# Substitutions in a minibinder against a cystatin domain-containing protein

The target is a cystatin domain-containing protein from Orectolobiformes: MGNGAPVLRTPTSKDALYAAIYKYNAGSSQTNLFKLLGASCIAIKQIPQGKEYEIGFALKQTVCTKGMEDVMQDCEYMDDGTILICNAIITISFNVPVPTKTTVSCSPQD

The starting design is an 88-residue minibinder: SDLFDVMVREVLEQYFQPLNPSFVYLGIDLSAGSKEAWIIEVVYVENGREVRRRFTAGEIRRELKRNDPELYRDFVIILREFHRRKNR

This is the structural model for those sequences.
Amino acid sequence: MGNGAPVLRTPTSKDALYAAIYKYNAGSSQTNLFKLLGASCIAIKQIPQGKEYEIGFALKQTVCTKGMEDVMQDCEYMDDGTILICNAIITISFNVPVPTKTTVSCSPQD
Amino acid sequence: SDLFDVMVREVLEQYFQPLNPSFVYLGIDLSAGSKEAWIIEVVYVENGREVRRRFTAGEIRRELKRNDPELYRDFVIILREFHRRKNR
């Protein structure tokens, strides 16, 4: 008789950050992808089904266009590219391999 | 707090705490010029005694590569981001 539940991946702050970046780029009308400049953890809250992250981060416009997400880590920043200052709240459940809620707010630094 | 430091903690504790529940990440020293030589400090209980250890990031990377390729890939990304910030 099997007694093991499936082994579920523990949520990580990397998962939260990359979900926030992906959501910004997916929802943006910008032609070019934005890549991380830096990030800080504002808060991590334990909840019954997982974790809630509040993350502050900055993005900068890259030379790569939408459709190049698979190689985004290798994309160069655009000279004089737009810099965005962002905050995100991300909820990740132990039972779901993707975030169940992601809220991202970004505004230009200038 | 620095999110990439949080990420190092998460990778190491996820890997090591199943092996030794007392395992705690203390920090990473980025002062060396090579990311392979950066020092990760940890503490755990061994034979009833609290033990503090220092490992190079290279040693941790090799351990993860052998035994947990998914955490290895996360760790490599994290080290790359620390390196990028230091050399900006």

The site on the target combines helical residues, including S13, K14, L17 and Y18, with strand residues K35 to C41, I44, Y53 and I55. Loops contribute R9, T12 and Y77, among others. The binder meets this surface with its N-terminus, helix 1, helix 3 and C-terminal tail.

All structures and binding effects here are computed, not measured. Each candidate makes one substitution in the incumbent, the best design so far, and is compared with it.

## D2->F

Binding after D2->F is predicted to be weaker. Binder D2, in the loop just before helix 1, only grazes target A39, and the phenylalanine variant cannot be placed reliably. So slight a contact does not explain the loss.

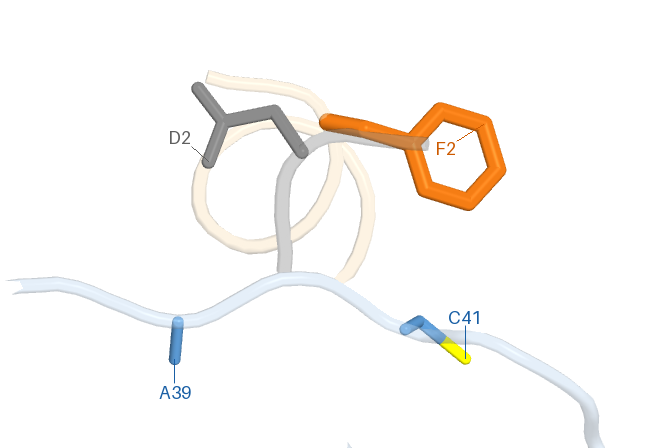
D2->F beside target A39 and C41, with the old side chain gray, the new one orange and target residues blue. Here and below, any dashes link polar atoms that lie close in one sampled model; some don't hold up in repeat predictions, and the text doesn't count them.

## V6->Q

V6->Q leaves the design a weaker binder in the prediction. V6, on helix 1, brushes target S13, C41 and I44, while glutamine yields no dependable bound structure. The longer side chain may lack room.

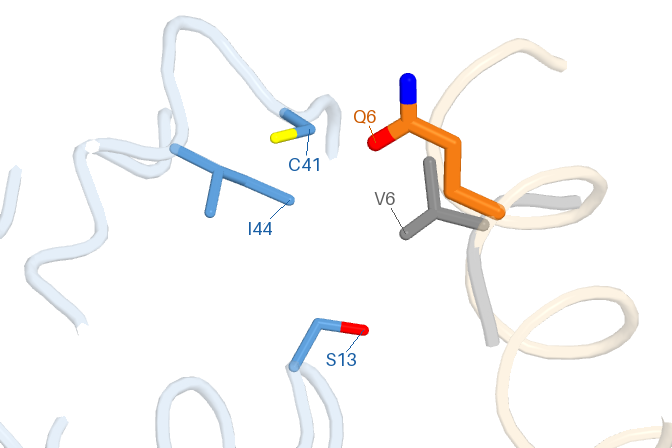
V6->Q with target S13, C41 and I44.

## L3->I

Introducing L3->I leaves predicted affinity about the same. On helix 1, L3 nestles among target S13, L17, A39, S40, C41 and I55. Isoleucine keeps these contacts and adds a backbone hydrogen bond with A39, suggesting that this pocket between helix and strands accepts either isomer. The incumbent retains leucine.

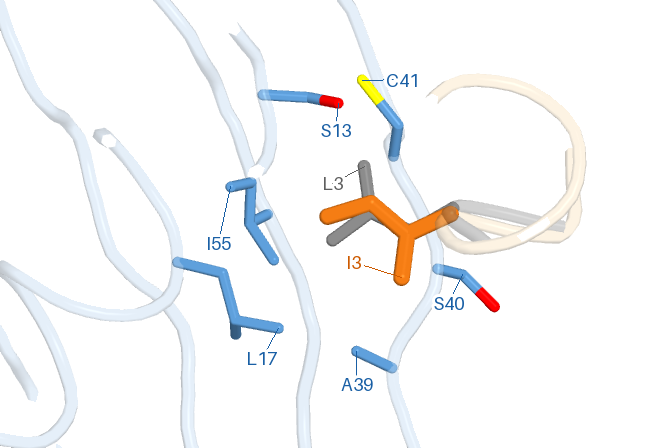
L3->I among target S13, L17, A39, S40, C41 and I55.

## L3->T

Modelled binding after L3->T is weaker. With threonine replacing the leucine in that pocket, no trustworthy complex emerges. Threonine branches like isoleucine, so its smaller size and polar hydroxyl are the likelier causes.

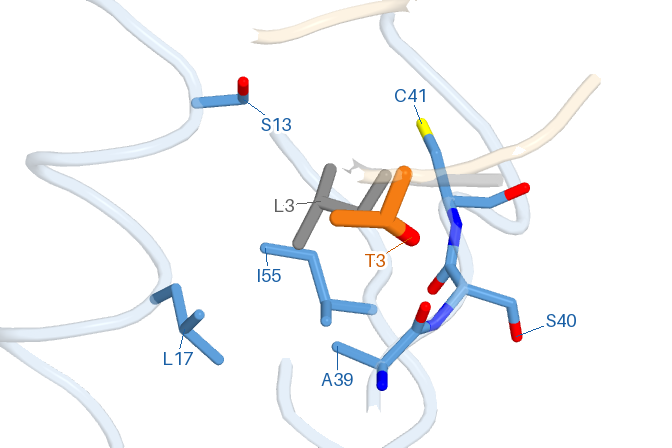
L3->T with target L17, A39, C41, I55 and their neighbours.

## E10->D

E10->D is expected to make a weaker binder. E10, on helix 1, rests against target T12 and S13 and hydrogen bonds to both the backbone and side chain of S13. The aspartate variant's placement is uncertain. It keeps the charge but is one methylene shorter, so reach probably matters.

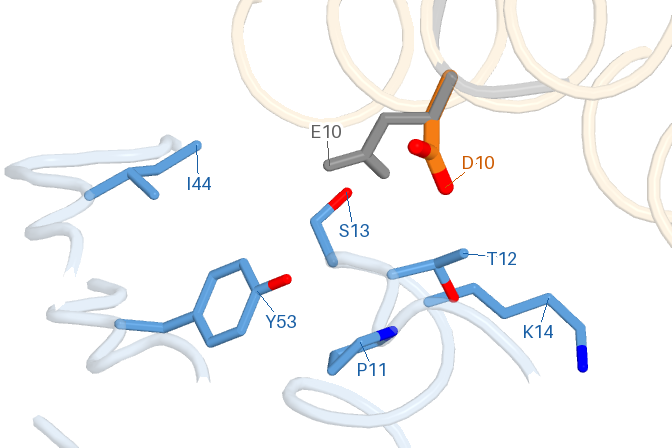
E10->D near target T12, S13, K14 and Y53.

## V6->M

Introducing V6->M lowers computed affinity. Valine's light contacts with target S13, C41 and I44 give way to an unreliable pose. Since nonpolar methionine loses ground as polar glutamine does, size or shape seems a better explanation than polarity.

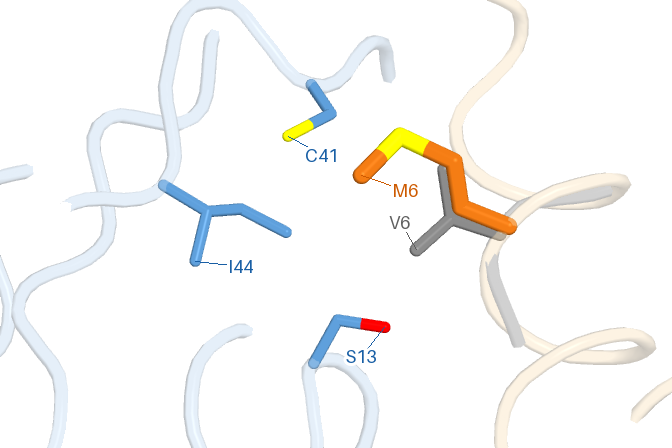
V6->M beside target S13, C41 and I44.

## E10->Y

Binding after E10->Y is modelled as weaker. Glutamate's hydrogen bonds to target S13 have no clear replacement, as the variant lacks a dependable pose. Together with the aspartate result, this suggests a need for a carboxylate at glutamate's length.

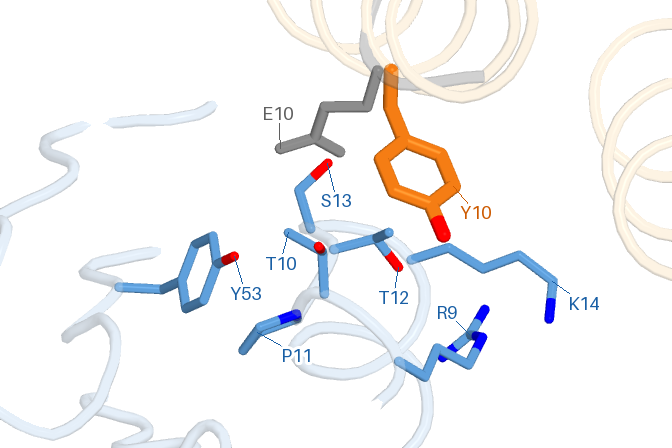
E10->Y with target residues R9 to K14 and Y53.

## F4->V

F4->V gives a weaker predicted binder. The ring of F4, on helix 1, lies against target L36, whereas the valine variant has no well-defined placement. Valine is also hydrophobic but may be too short to cover that leucine.

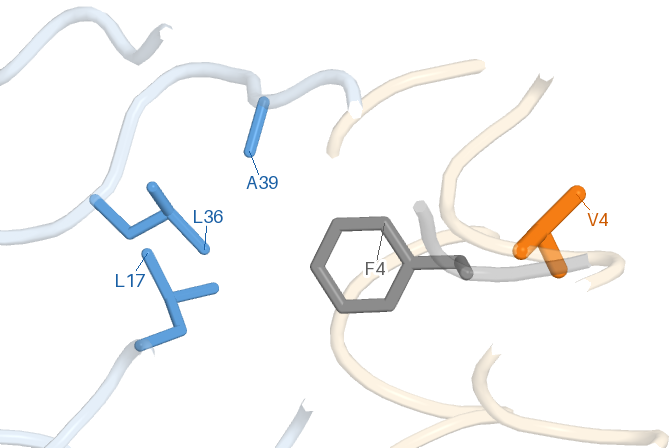
F4->V with target L17, L36 and A39.

## R85->M

Introducing R85->M raises predicted affinity. On helix 3, arginine only skims target L37, while methionine settles against G38. Glycine leaves the strand surface open, which plausibly suits a flexible, nonpolar side chain. Elsewhere, binder E10 gains a hydrogen bond to target Y53, and binder L3 loses its packing against S13. This candidate becomes the incumbent.

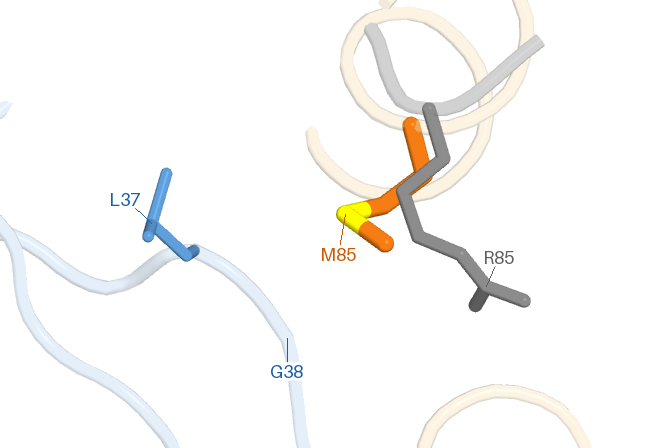
R85->M beside target L37 and G38.

## D2->L

Computed binding after D2->L is much weaker. D2 has no persistent target contact in the incumbent, yet the leucine variant cannot be positioned with confidence. Contacts explain neither hydrophobic substitution here. One possibility is that aspartate stabilizes the start of helix 1, a common role for it.

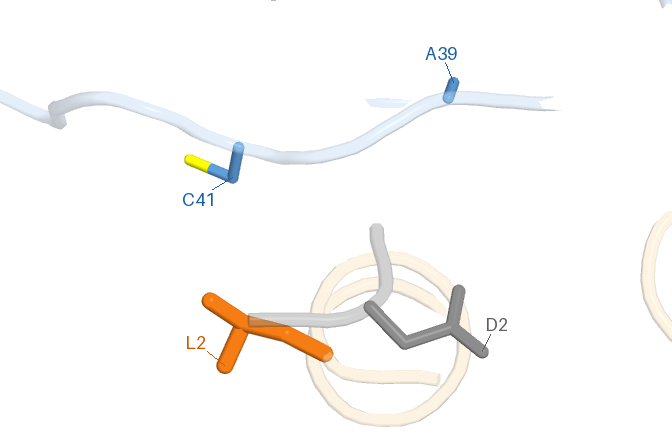
D2->L near target A39 and C41.

## S1->D

S1->D leaves an about equally good binder in the prediction. Either terminal residue forms a backbone-to-backbone hydrogen bond with target C41, an interaction that needs no particular side chain. Binder R84 gains packing against target K35, without evident overall benefit. Serine stays.

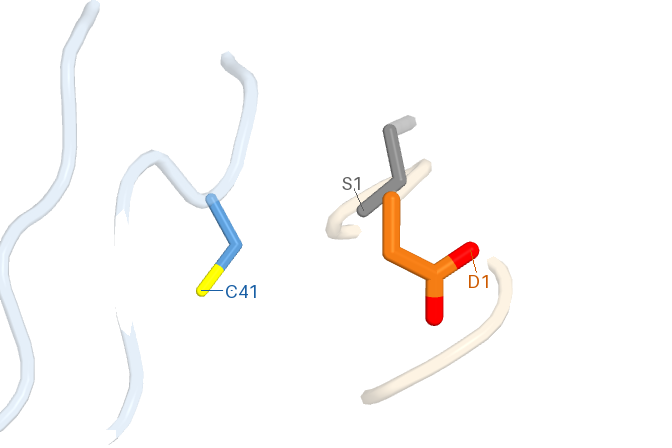
S1->D with target C41.

## L3->F

Introducing L3->F sharply lowers modelled affinity. Leucine fits against target L17, A39, S40, C41 and I55, but phenylalanine gives no reliable complex. The ring probably overfills a pocket that accepts leucine and isoleucine and is poorly served by threonine.

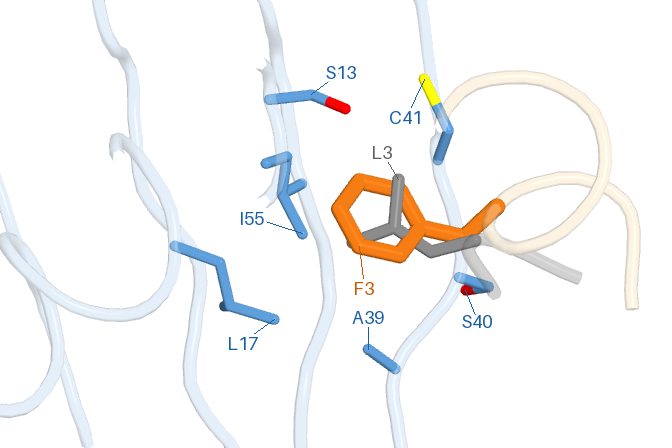
L3->F among target S13, L17, A39, S40, C41 and I55.

## V6->Y

Binding after V6->Y is expected to be much weaker. Valine lightly touches target S13 and I44 in the incumbent, and the tyrosine variant's binding geometry is unresolved. Glutamine, methionine and tyrosine are all larger than valine, suggesting that even a position with little contact can be short of space.

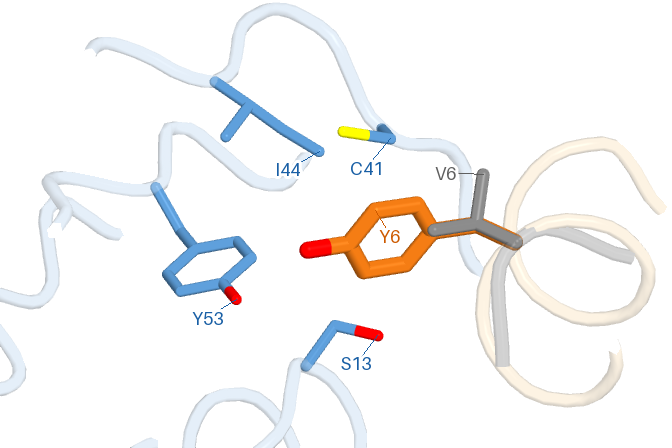
V6->Y with target S13, C41, I44 and Y53.

## R88->Q

R88->Q makes a stronger predicted binder. The C-terminal arginine lies against target L37, whereas glutamine only brushes L37 and Y77. Lighter contact does not explain the gain, though removing a positive charge beside a hydrophobic residue may help. The incumbent now carries R85->M + R88->Q.

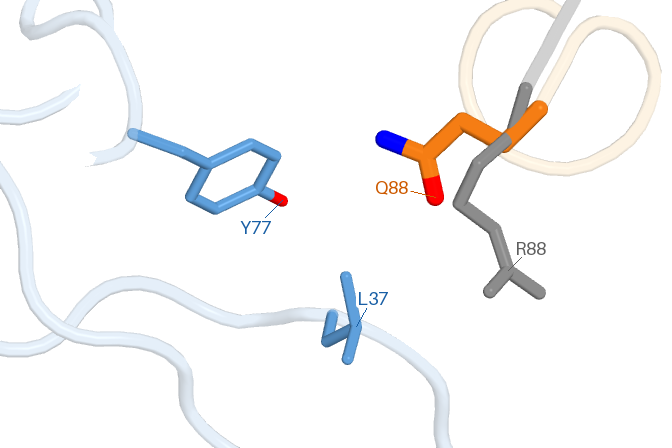
R88->Q beside target L37 and Y77.

## M85->N

Introducing M85->N greatly reduces computed affinity. Methionine's packing against target G38 dwindles to glancing contacts with L37 and G38. Binder M7 also loses its packing against target S13, and binder E10 its hydrogen bond to Y53, although binder S1 gains one to the A39 backbone. Methionine outperforms both arginine and asparagine, so a long, nonpolar side chain appears to suit this position.

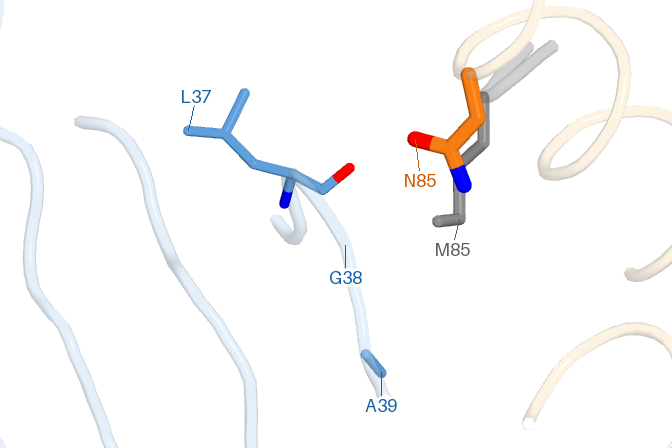
M85->N with target L37, G38 and A39.

## F82->M

Predicted binding after F82->M is much stronger. Neither residue at this helix 3 position keeps a steady contact with the target, but the interface shifts elsewhere. Binder F4 gains packing against target L17, and binder I78 replaces I77 against target K14. Binder D74 no longer sits close to the like charge of target D15, while binder M85 gives up its packing against G38.

Methionine may let the binder's helices settle differently, improving hydrophobic contact and easing repulsion. The substitution joins the incumbent.

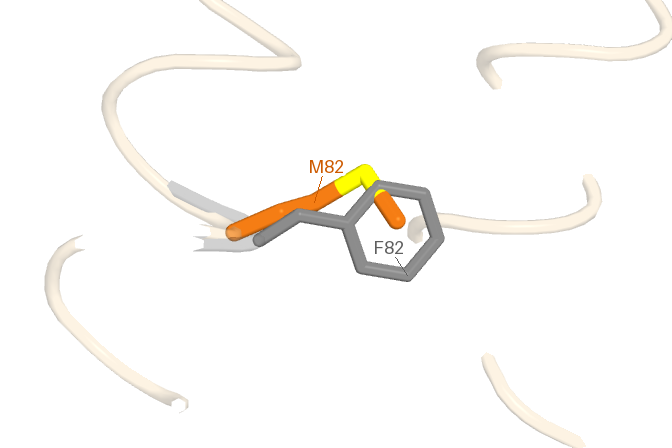
F82->M, with no target residue near enough to be drawn.

## S1->M

S1->M yields a binder of about the same modelled strength. The backbone hydrogen bond with target C41 persists, and methionine adds packing against that residue. Serine, aspartate and methionine fare alike, suggesting that the backbone does the work. The incumbent keeps serine.

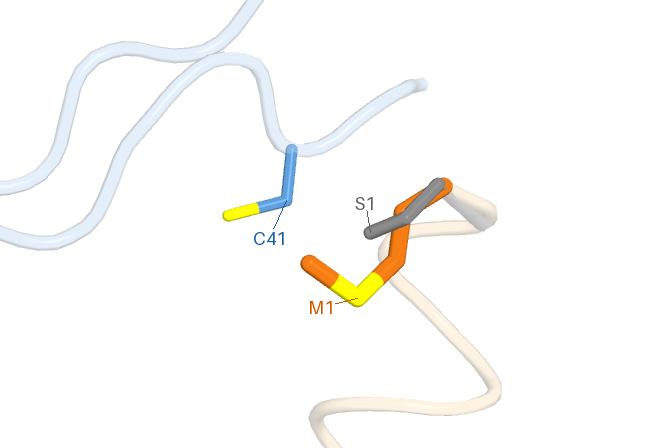
S1->M beside target C41.

## D74->L

Introducing D74->L causes a large drop in predicted affinity. D74, on helix 3, forms salt bridges with target R9 and K14 and also leans against K14. The leucine variant has no convincing bound arrangement. Leucine cannot pair with either positive charge, which is the likely cost.

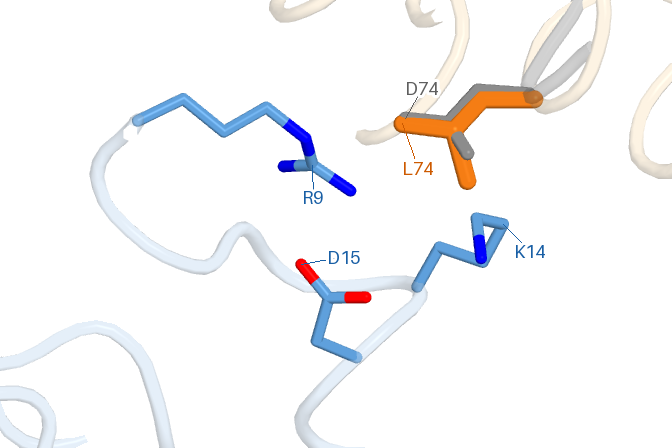
D74->L with target R9, K14 and D15.

## M7->K

Binding after M7->K is computed to be much weaker. M7, on helix 1, lies across target S13, K14 and L17, while the lysine variant cannot be placed reliably. Lysine would probably bring its charge close to both hydrophobic L17 and positive K14, an unfavorable setting on either count.

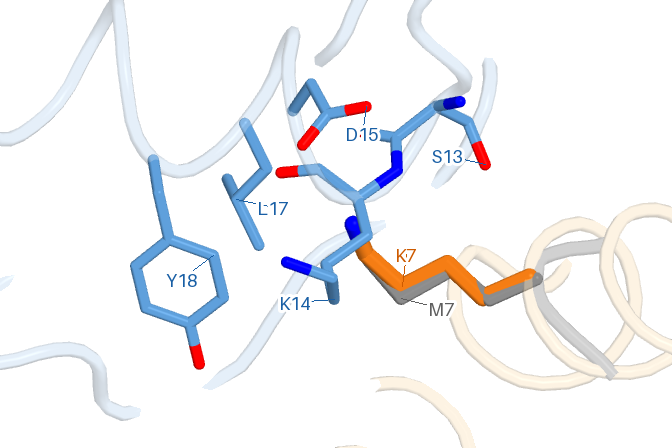
M7->K near target S13, K14, D15, L17 and Y18.

## The final design and what the target wants

The best design carries F82->M + R85->M + R88->Q. It is predicted to bind much more strongly than the start, and its interface is modelled with confidence.

Its sequence is: SDLFDVMVREVLEQYFQPLNPSFVYLGIDLSAGSKEAWIIEVVYVENGREVRRRFTAGEIRRELKRNDPELYRDFVIILREMHRMKNQ

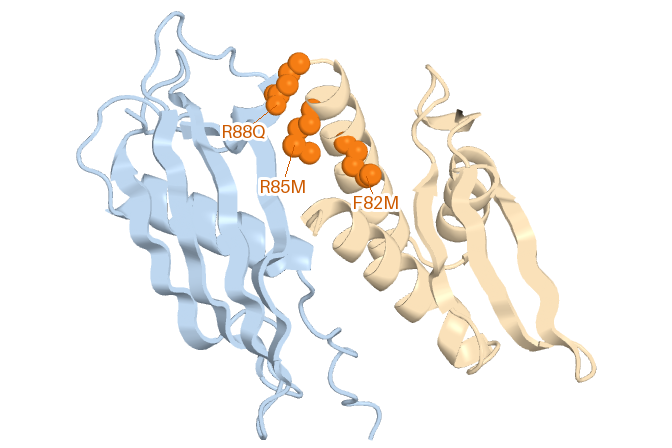
The whole final complex, with the target pale blue, the binder pale orange and side chains that differ from the start as orange spheres.

The predictions favor a closely fitted hydrophobic face on binder helix 1. Position 3 suits leucine or isoleucine in the pocket formed by target L17, A39, S40, C41 and I55. Binder F4 covers target L17 and L36, and binder M7 spans S13, K14 and L17. They disfavor threonine or phenylalanine at position 3, shrinking position 4 to valine, enlarging V6 and placing lysine at position 7.

Around that face, they favor well-placed carboxylates: glutamate at binder position 10 to reach target S13 and Y53, and aspartate at 74 to pair with target R9 and K14. Position 1 bonds to target C41 through its backbone and tolerates varied side chains, whereas hydrophobic replacements for D2 are best avoided.

Toward the binder's C-terminus, they favor methionine at 85, which ends up against target L37, over arginine or asparagine. At 88 they prefer glutamine, which hydrogen bonds to the L37 backbone in the final model. Binder E81 hydrogen bonds to target Y18, and binder R84 to Y77 and the L36 backbone, though no candidate tests either position. Finally, the predictions strongly favor methionine over phenylalanine at 82, a position that seems to shape the interface without steadily touching the target.